The target is an OsmC family protein from Acidobacteriota.

Target sequence: MKGKIRWIQNLQFEAETENGHKIKMDAPKTSHGDDTAPTPMQYVLLGTAGCTAFDVVVILKKKKQNVKNFEVEVSAKRADTHPKVFTEIEILYKIYGENISEKAVEQAIKLSKEKYCSASIMIGKTAKITTRYEIIEA

Starting minibinder sequence: GRERRQDVGEASPAFKRTVRVFAELDAVASPAQRARYFDLILETSDLALDGEDAEVERRLAEAQQ

In silico complex, binder last:
């Protein structure tokens, strides 16, 4: 896995993956950035949520759950001093569908957390990750 | 239709053992075996969620053969 980050100006950067996808990074104005893009740590947090979202949607489809929509909300606490690592992460899975099994949802989240989600396993060594779900009839 | 939020509790010992066994099997598996092991981990972990520990152990023993 390879990538490249190019400085643009101030705290603005452009990142590119080896397969050619581009994203931008910045910082908030309170940290002397221009607030034009997410921060690097926001990408880390969203990458963690995306990693587990992939697992859960794949597992629920394999288990024949009638999922009509799917969202993941994520929040984190950081250490008060540098390095301001994530210390706590909360993940809320919102599953929209008909006759969705709670057991299937719990199974998908547990399998993701215990085996398949590389990002949450890595970050979980230094942050307490709590997971919750909500099934919404749709 | 909004439902209340539910915490996902800690995985049981049988669930964690299921994960550990299939991680070991996947490490030396072909792509075809990994596809089969994905089906088996879903079946076996489902039994672990139901507290069917004896059946979990039988399924794990069969998968390791």
């Amino acid at each position: 896995m390879k990538g490249k980050i190019r400085w643009i100006q101030n705290l603005q950067f452009e990142a590119e993956t080896e397969n050619g996808h581009k994203i931008k990074m910045d910082a908030p104005k309170t940290s002397h950035g221009d607030d034009t893009a997410p921060t690097p740590m926001q990408y880390v947090l969203l990458g963690t949520a995306g990693c587990t979202a992939f697992d859960v949607v794949v597992i629920l489809k394999k288990k024949k759950q009638n999922v009509k929509n799917f969202e993941v909300e994520v929040s984190a606490k950081r250490a008060d001093t540098h390095p301001k690592v994530f210390t706590e992460i909360e993940i809320l899975y919102k599953i929209y569908g008909e006759n969705i099994s709670e057991k299937a949802v719990e199974q998908a989240i547990k399998l993701s957390k215990e085996k398949y989600c590389s990002a949450s396993i890595m970050i979980g060594k230094t942050a307490k990750i709590t997971t919750r779900y909500e099934i919404i009839e749709a | 239709g909004r439902e209340r939020r539910q915490d996902v509790g800690e995985a049981s010992p049988a669930f964690k053992r299921t994960v550990r066994v299939f991680a070991e099997l996947d490490a030396v598996a072909s792509p075809a075996q990994r596809a089969r092991y994905f089906d088996l981990i879903l079946e076996t972990s489902d039994l672990a969620l139901d507290g069917e520990d004896a059946e979990v152990e039988r399924r794990l023993a069969e998968a390791q053969q």

Every structure and outcome here is a computed prediction, and none comes from an experiment.

We begin with two changes in the binder's second helix, L42I and L49V. L42 rests against the target's K62 and makes a backbone hydrogen bond to Q107, while L49 lies across the target's K103, Q107 and K110. The predicted call on this pair: worse. I42 adds contact with the target's I59 and K63, but V49 reaches only K103, and the binder's D46 loses its bonds to that lysine. Valine may be too short, or these beta-branched residues may suit the helix poorly. The starting design remains the current lead.

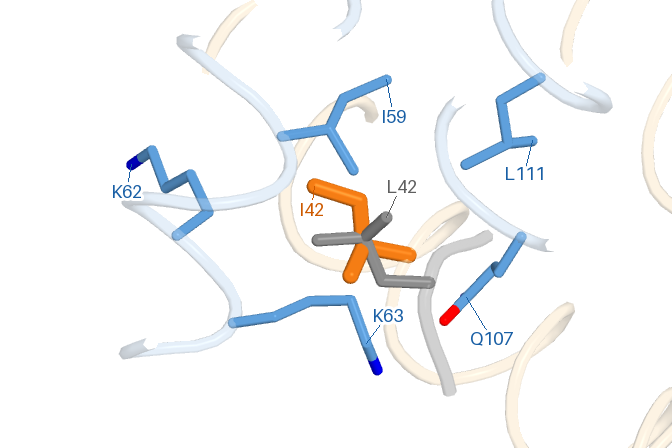
L42I beside the target's I59, K62, K63 and Q107, with the old side chain gray, the new one orange and target residues blue. The close-ups each come from a single predicted structure, whose polar contacts are dashed; the description keeps to bonds found in a majority of the models.

Next come A11V and F38Q. A11, in the binder's loop, touches the target's E114, and F38, in the second helix, nestles against the target's I59, K62 and Y116. This variant is predicted to bind worse. V11 picks up the target's K110, but Q38 only grazes K62, which also loses its salt bridge to the binder's D39. Losing the aromatic packing is the likelier cause.

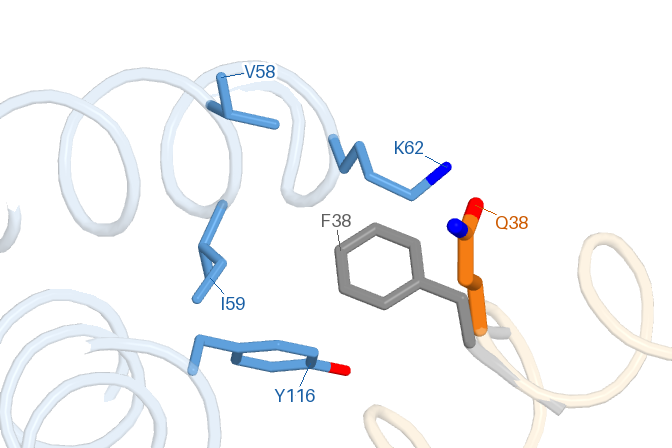
F38Q with the target's V58, I59, K62 and Y116.

Now take R5F and F22L. Loop residue R5 touches the target's L92 and pairs with E134, close to the positive K94 and R132. F22, in the first helix, just brushes the target's K115. Against the current lead, we see a loss of predicted affinity. F5 lies along the target's strands without the salt bridge, and the binder's D26 loses its own bridge to the target's K115. Either change could be responsible.

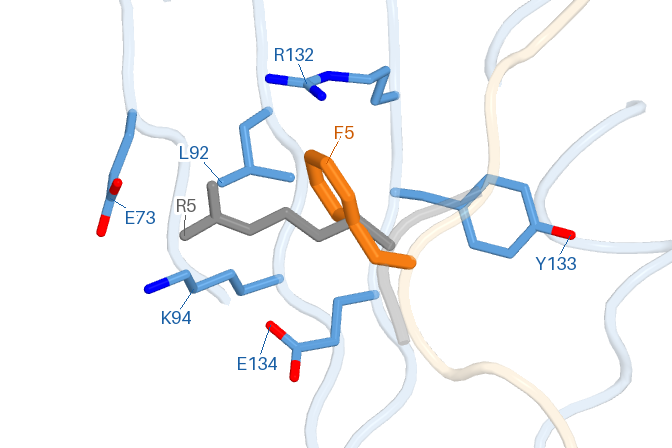
R5F among the target's L92, K94, R132, Y133 and E134.

Consider D7N and R20E. D7, in the loop, leans on the target's R132, while R20, in the first helix, has no lasting target contact. The computed call: no real difference. N7 touches the same arginine and E20 stays out of the interface, so neither original charge seems essential. We keep the starting design.

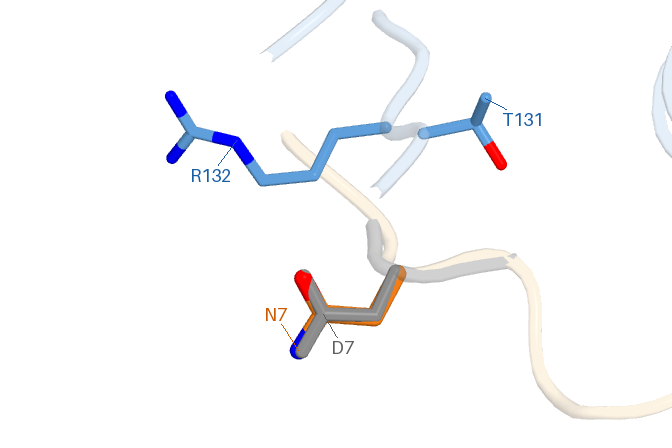
D7N next to the target's T131 and R132.

The next variant carries Q6R and A23N. Loop residue Q6 lies against the target's Y133, their backbones hydrogen bonded, and A23, in the first helix, scarcely reaches the target's K115. This variant is predicted to bind better. R6 keeps those contacts and adds a salt bridge to the target's E102, while N23 hydrogen bonds to K115. Either new link could explain the gain, and both changes enter the current lead.

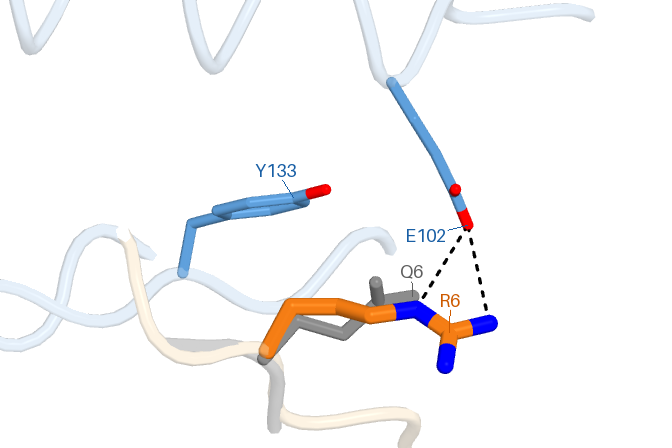
Q6R with the target's E102 and Y133.

On that background come A11N and I41M. A11 touches the target's E114, and I41, in the second helix, sits against the target's L111 and K115. Relative to the current lead, modelled affinity falls. N11 hydrogen bonds to E114 and touches the target's K110, and M41 extends to the target's Y116, but the binder's F38 loses the target's I59. Perhaps methionine crowds that ring. Added contacts need not make a better interface.

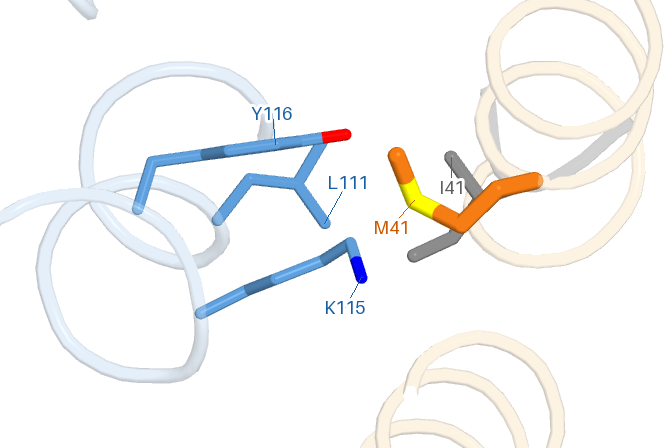
I41M beside the target's L111, K115 and Y116.

We turn to G1T and D46N. G1, at the binder's tip, has no stable partner. D46, in the second helix, holds the target's K103 by a salt bridge and a backbone hydrogen bond. The predicted call: about the same. T1 touches the target's E137, and N46 still hydrogen bonds to K103, suggesting that this salt bridge is dispensable. Neither change is kept.

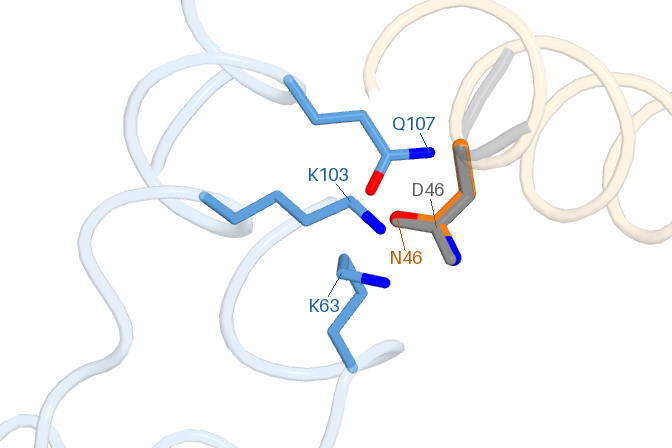
D46N near the target's K63, K103 and Q107.

Now for V8L and L42N. Loop residue V8 fits among the target's I109, K110, T131 and Y133, bonding backbone to backbone with T131. The binder's L42 meets the target's K62 and Q107. This variant is expected to bind far worse. It cannot be placed reliably on the target, so we have no contacts to read. Leucine may overfill the valine's site, or asparagine may remove needed hydrophobic packing.

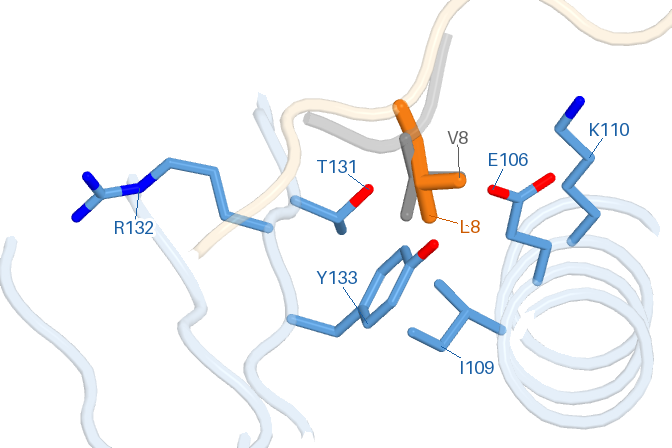
V8L among the target's I109, K110, T131 and Y133.

R2K and R5P both fall in the loop. R2 makes no persistent contact, and R5 pairs with the target's E134 near K94 and R132. Compared with the current lead, this binder gains predicted affinity. K2 stays free, while P5 rests on the target's L92, R132 and E134. Proline may stiffen the loop helpfully. Relief of charge repulsion may contribute, though the R5F variant also removed that charge and fared worse. Both changes carry forward, their effects unseparated.

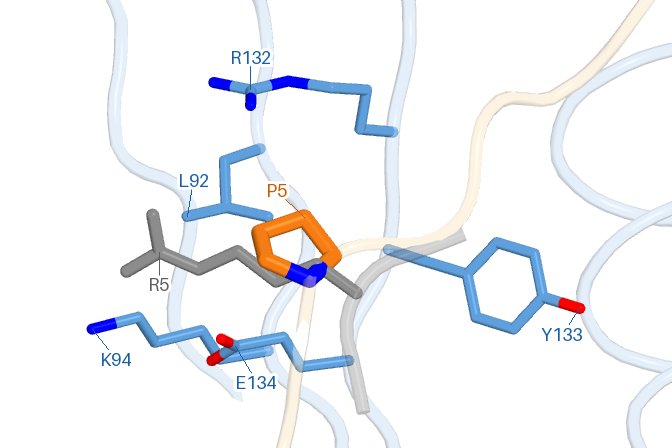
R5P with the target's L92, K94, R132 and E134.

Next are R6W and D50Y. R6 engages the target's E102 and Y133, and D50, in the second helix, forms a salt bridge with the target's K103. The computed call: far worse. W6 retains only Y133, Y50 merely rests against K103, and the binder's D46 loses its bonds to that lysine too. Giving up these charge pairs together is a plausible cause.

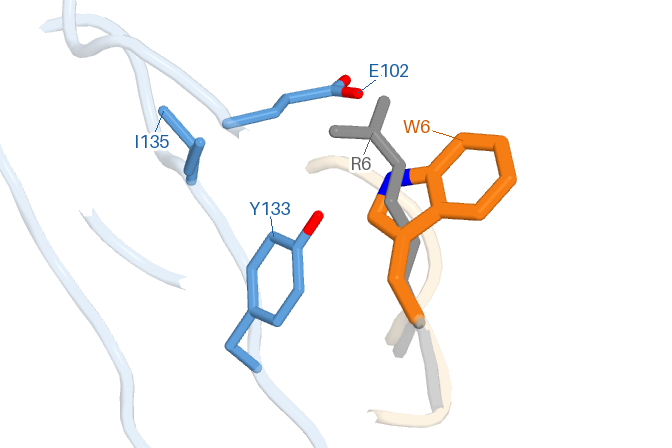
R6W beside the target's E102, Y133 and I135.

I41F and L42Q change neighbours in the second helix. I41 contacts the target's L111 and K115, and L42 the target's K62 and Q107. This variant is predicted to bind far worse. No dependable bound structure emerges, so we can only infer that the ring is too bulky or the glutamine too polar. Notice that the earlier variant with a polar residue at position 42 fared similarly.

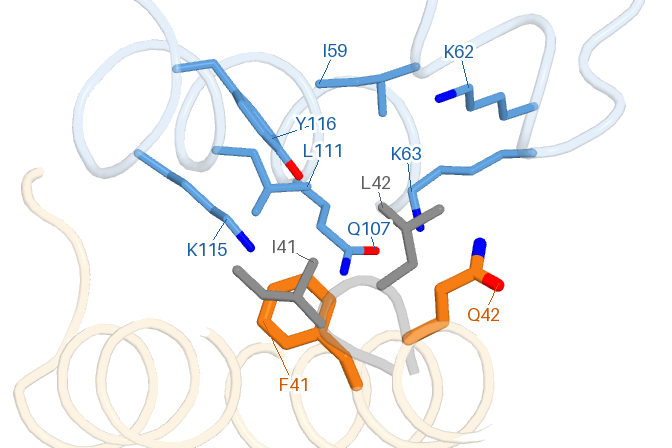
I41F and L42Q facing the target's K62, Q107, L111, K115 and Y116.

Further along that helix are T44V and S45T. T44 has no regular target contact, and S45 hydrogen bonds to the target's Q107. Against the current lead, computed affinity rises. V44 remains off the interface, T45 keeps the hydrogen bond, and the binder's D46 now settles against the target's K103. These small shifts hardly explain the gain, which might come from packing within the binder. Both changes join the current lead.

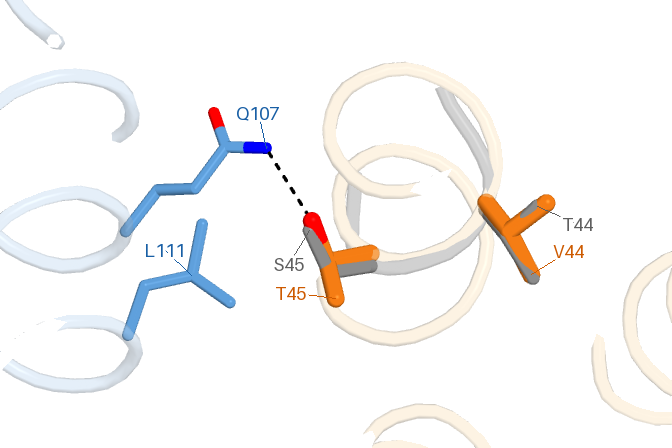
S45T and T44V with the target's Q107 and L111.

Back in the loop, we have E3W and R6E. E3 skims the target's E134 and I135, while R6 pairs with the target's E102 and lies on Y133. The predicted call: far worse. W3 touches E134, and E6 keeps Y133 but loses E102. Repulsion between the glutamates is a reasonable suspect, although the tryptophan may share the blame.

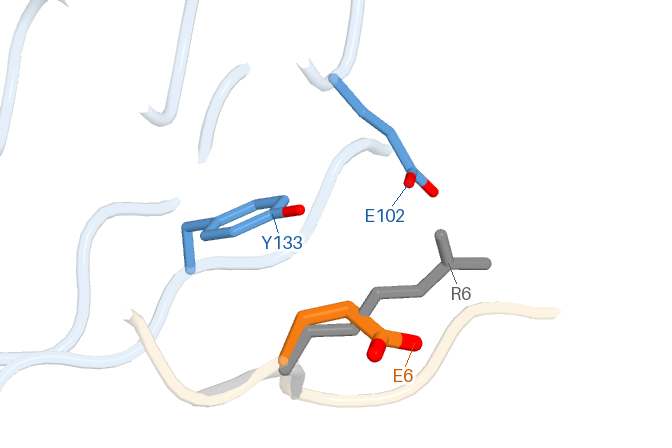
R6E near the target's E102 and Y133.

Then come R6H and G9E. R6 again starts against the target's E102 and Y133, and loop residue G9 lightly touches the target's K110. This variant is expected to bind about as well. E9 remains marginal, and H6 keeps Y133 without the salt bridge. So that bridge appears optional, and its loss alone probably cannot explain the earlier large drops. The current lead stands.

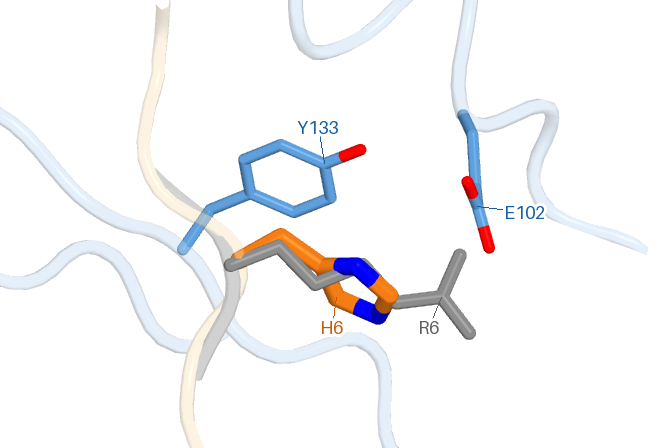
R6H with the target's E102 and Y133.

Now consider V8S and T45Y. V8 occupies its niche between the target's I109, K110, T131 and Y133, and T45 hydrogen bonds to the target's Q107. Relative to the current lead, predicted affinity drops steeply. The binder's position is too uncertain to assign contacts. Serine could leave the niche underfilled, or tyrosine could be too large where serine and threonine both fit.

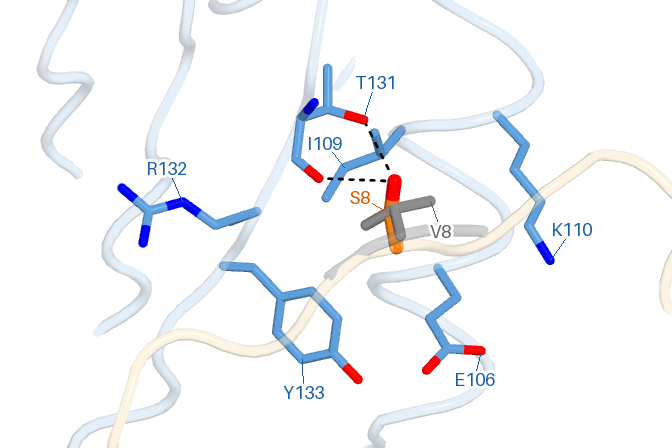
V8S among the target's I109, K110, T131 and Y133.

Take E3D and F15G. E3 only brushes the target's E134 and I135, while F15, in the first helix, covers the target's K110 and L111. The computed call: far worse. Neither new residue holds a target contact. The binder's A11 and K16 also stop packing against the target's E114, though A11 gains a backbone hydrogen bond to it. Glycine probably costs both hydrophobic surface and helix stability, but it is not tested alone.

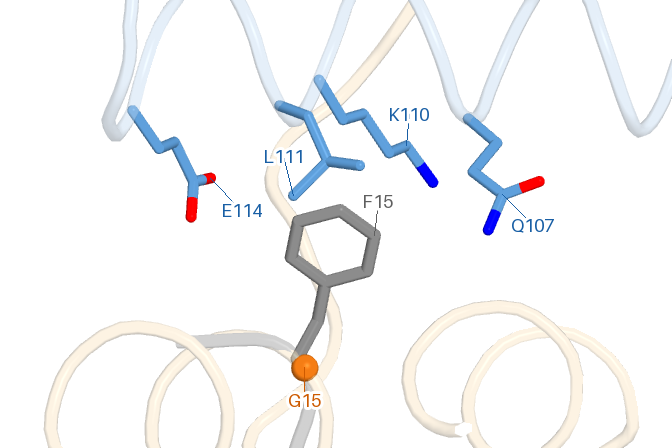
F15G beside the target's Q107, K110, L111 and E114.

The best design overall carries R2K, R5P, Q6R, A23N, T44V and S45T. It is predicted to bind far better than the start, with a confidently modelled interface.

Final sequence: GKERPRDVGEASPAFKRTVRVFNELDAVASPAQRARYFDLILEVTDLALDGEDAEVERRLAEAQQ

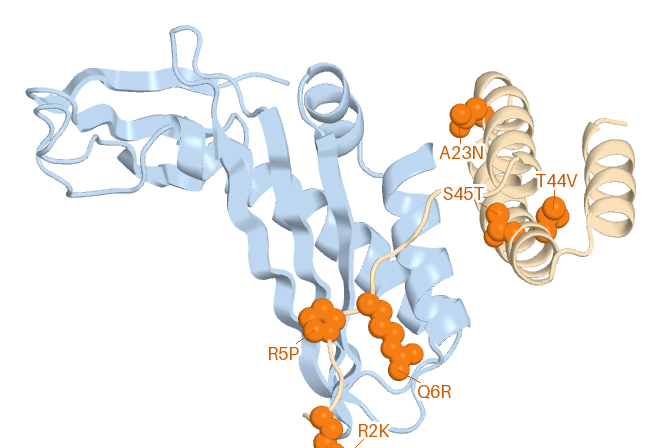
The whole final complex, with the target pale blue, the binder pale orange and side chains that differ from the start as orange spheres.

So what does this target want? The changes come in pairs, so each preference is an inference. The predictions favor a binder loop whose backbone bonds to the target's T131 and Y133, with proline at binder position 5, arginine or histidine at 6, and valine at 8. On the binder's helices, they favor hydrophobic F15, F38, I41, L42 and L49, covering the target's I59, L111, Y116 and nearby lysine side chains. Around that core, they favor polar partners: the binder's N23 and D26 for the target's K115, D39 for the target's K62, a small hydroxyl residue at 45 for the target's Q107, and D50 with aspartate or asparagine at 46 for the target's K103.

They disfavor variants that strip the binder's rings at 15 or 38, resize the valine at 8, put polar residues at 42, enlarge 41, place tyrosine at 45 or 50, or bring glutamate or tryptophan to 6.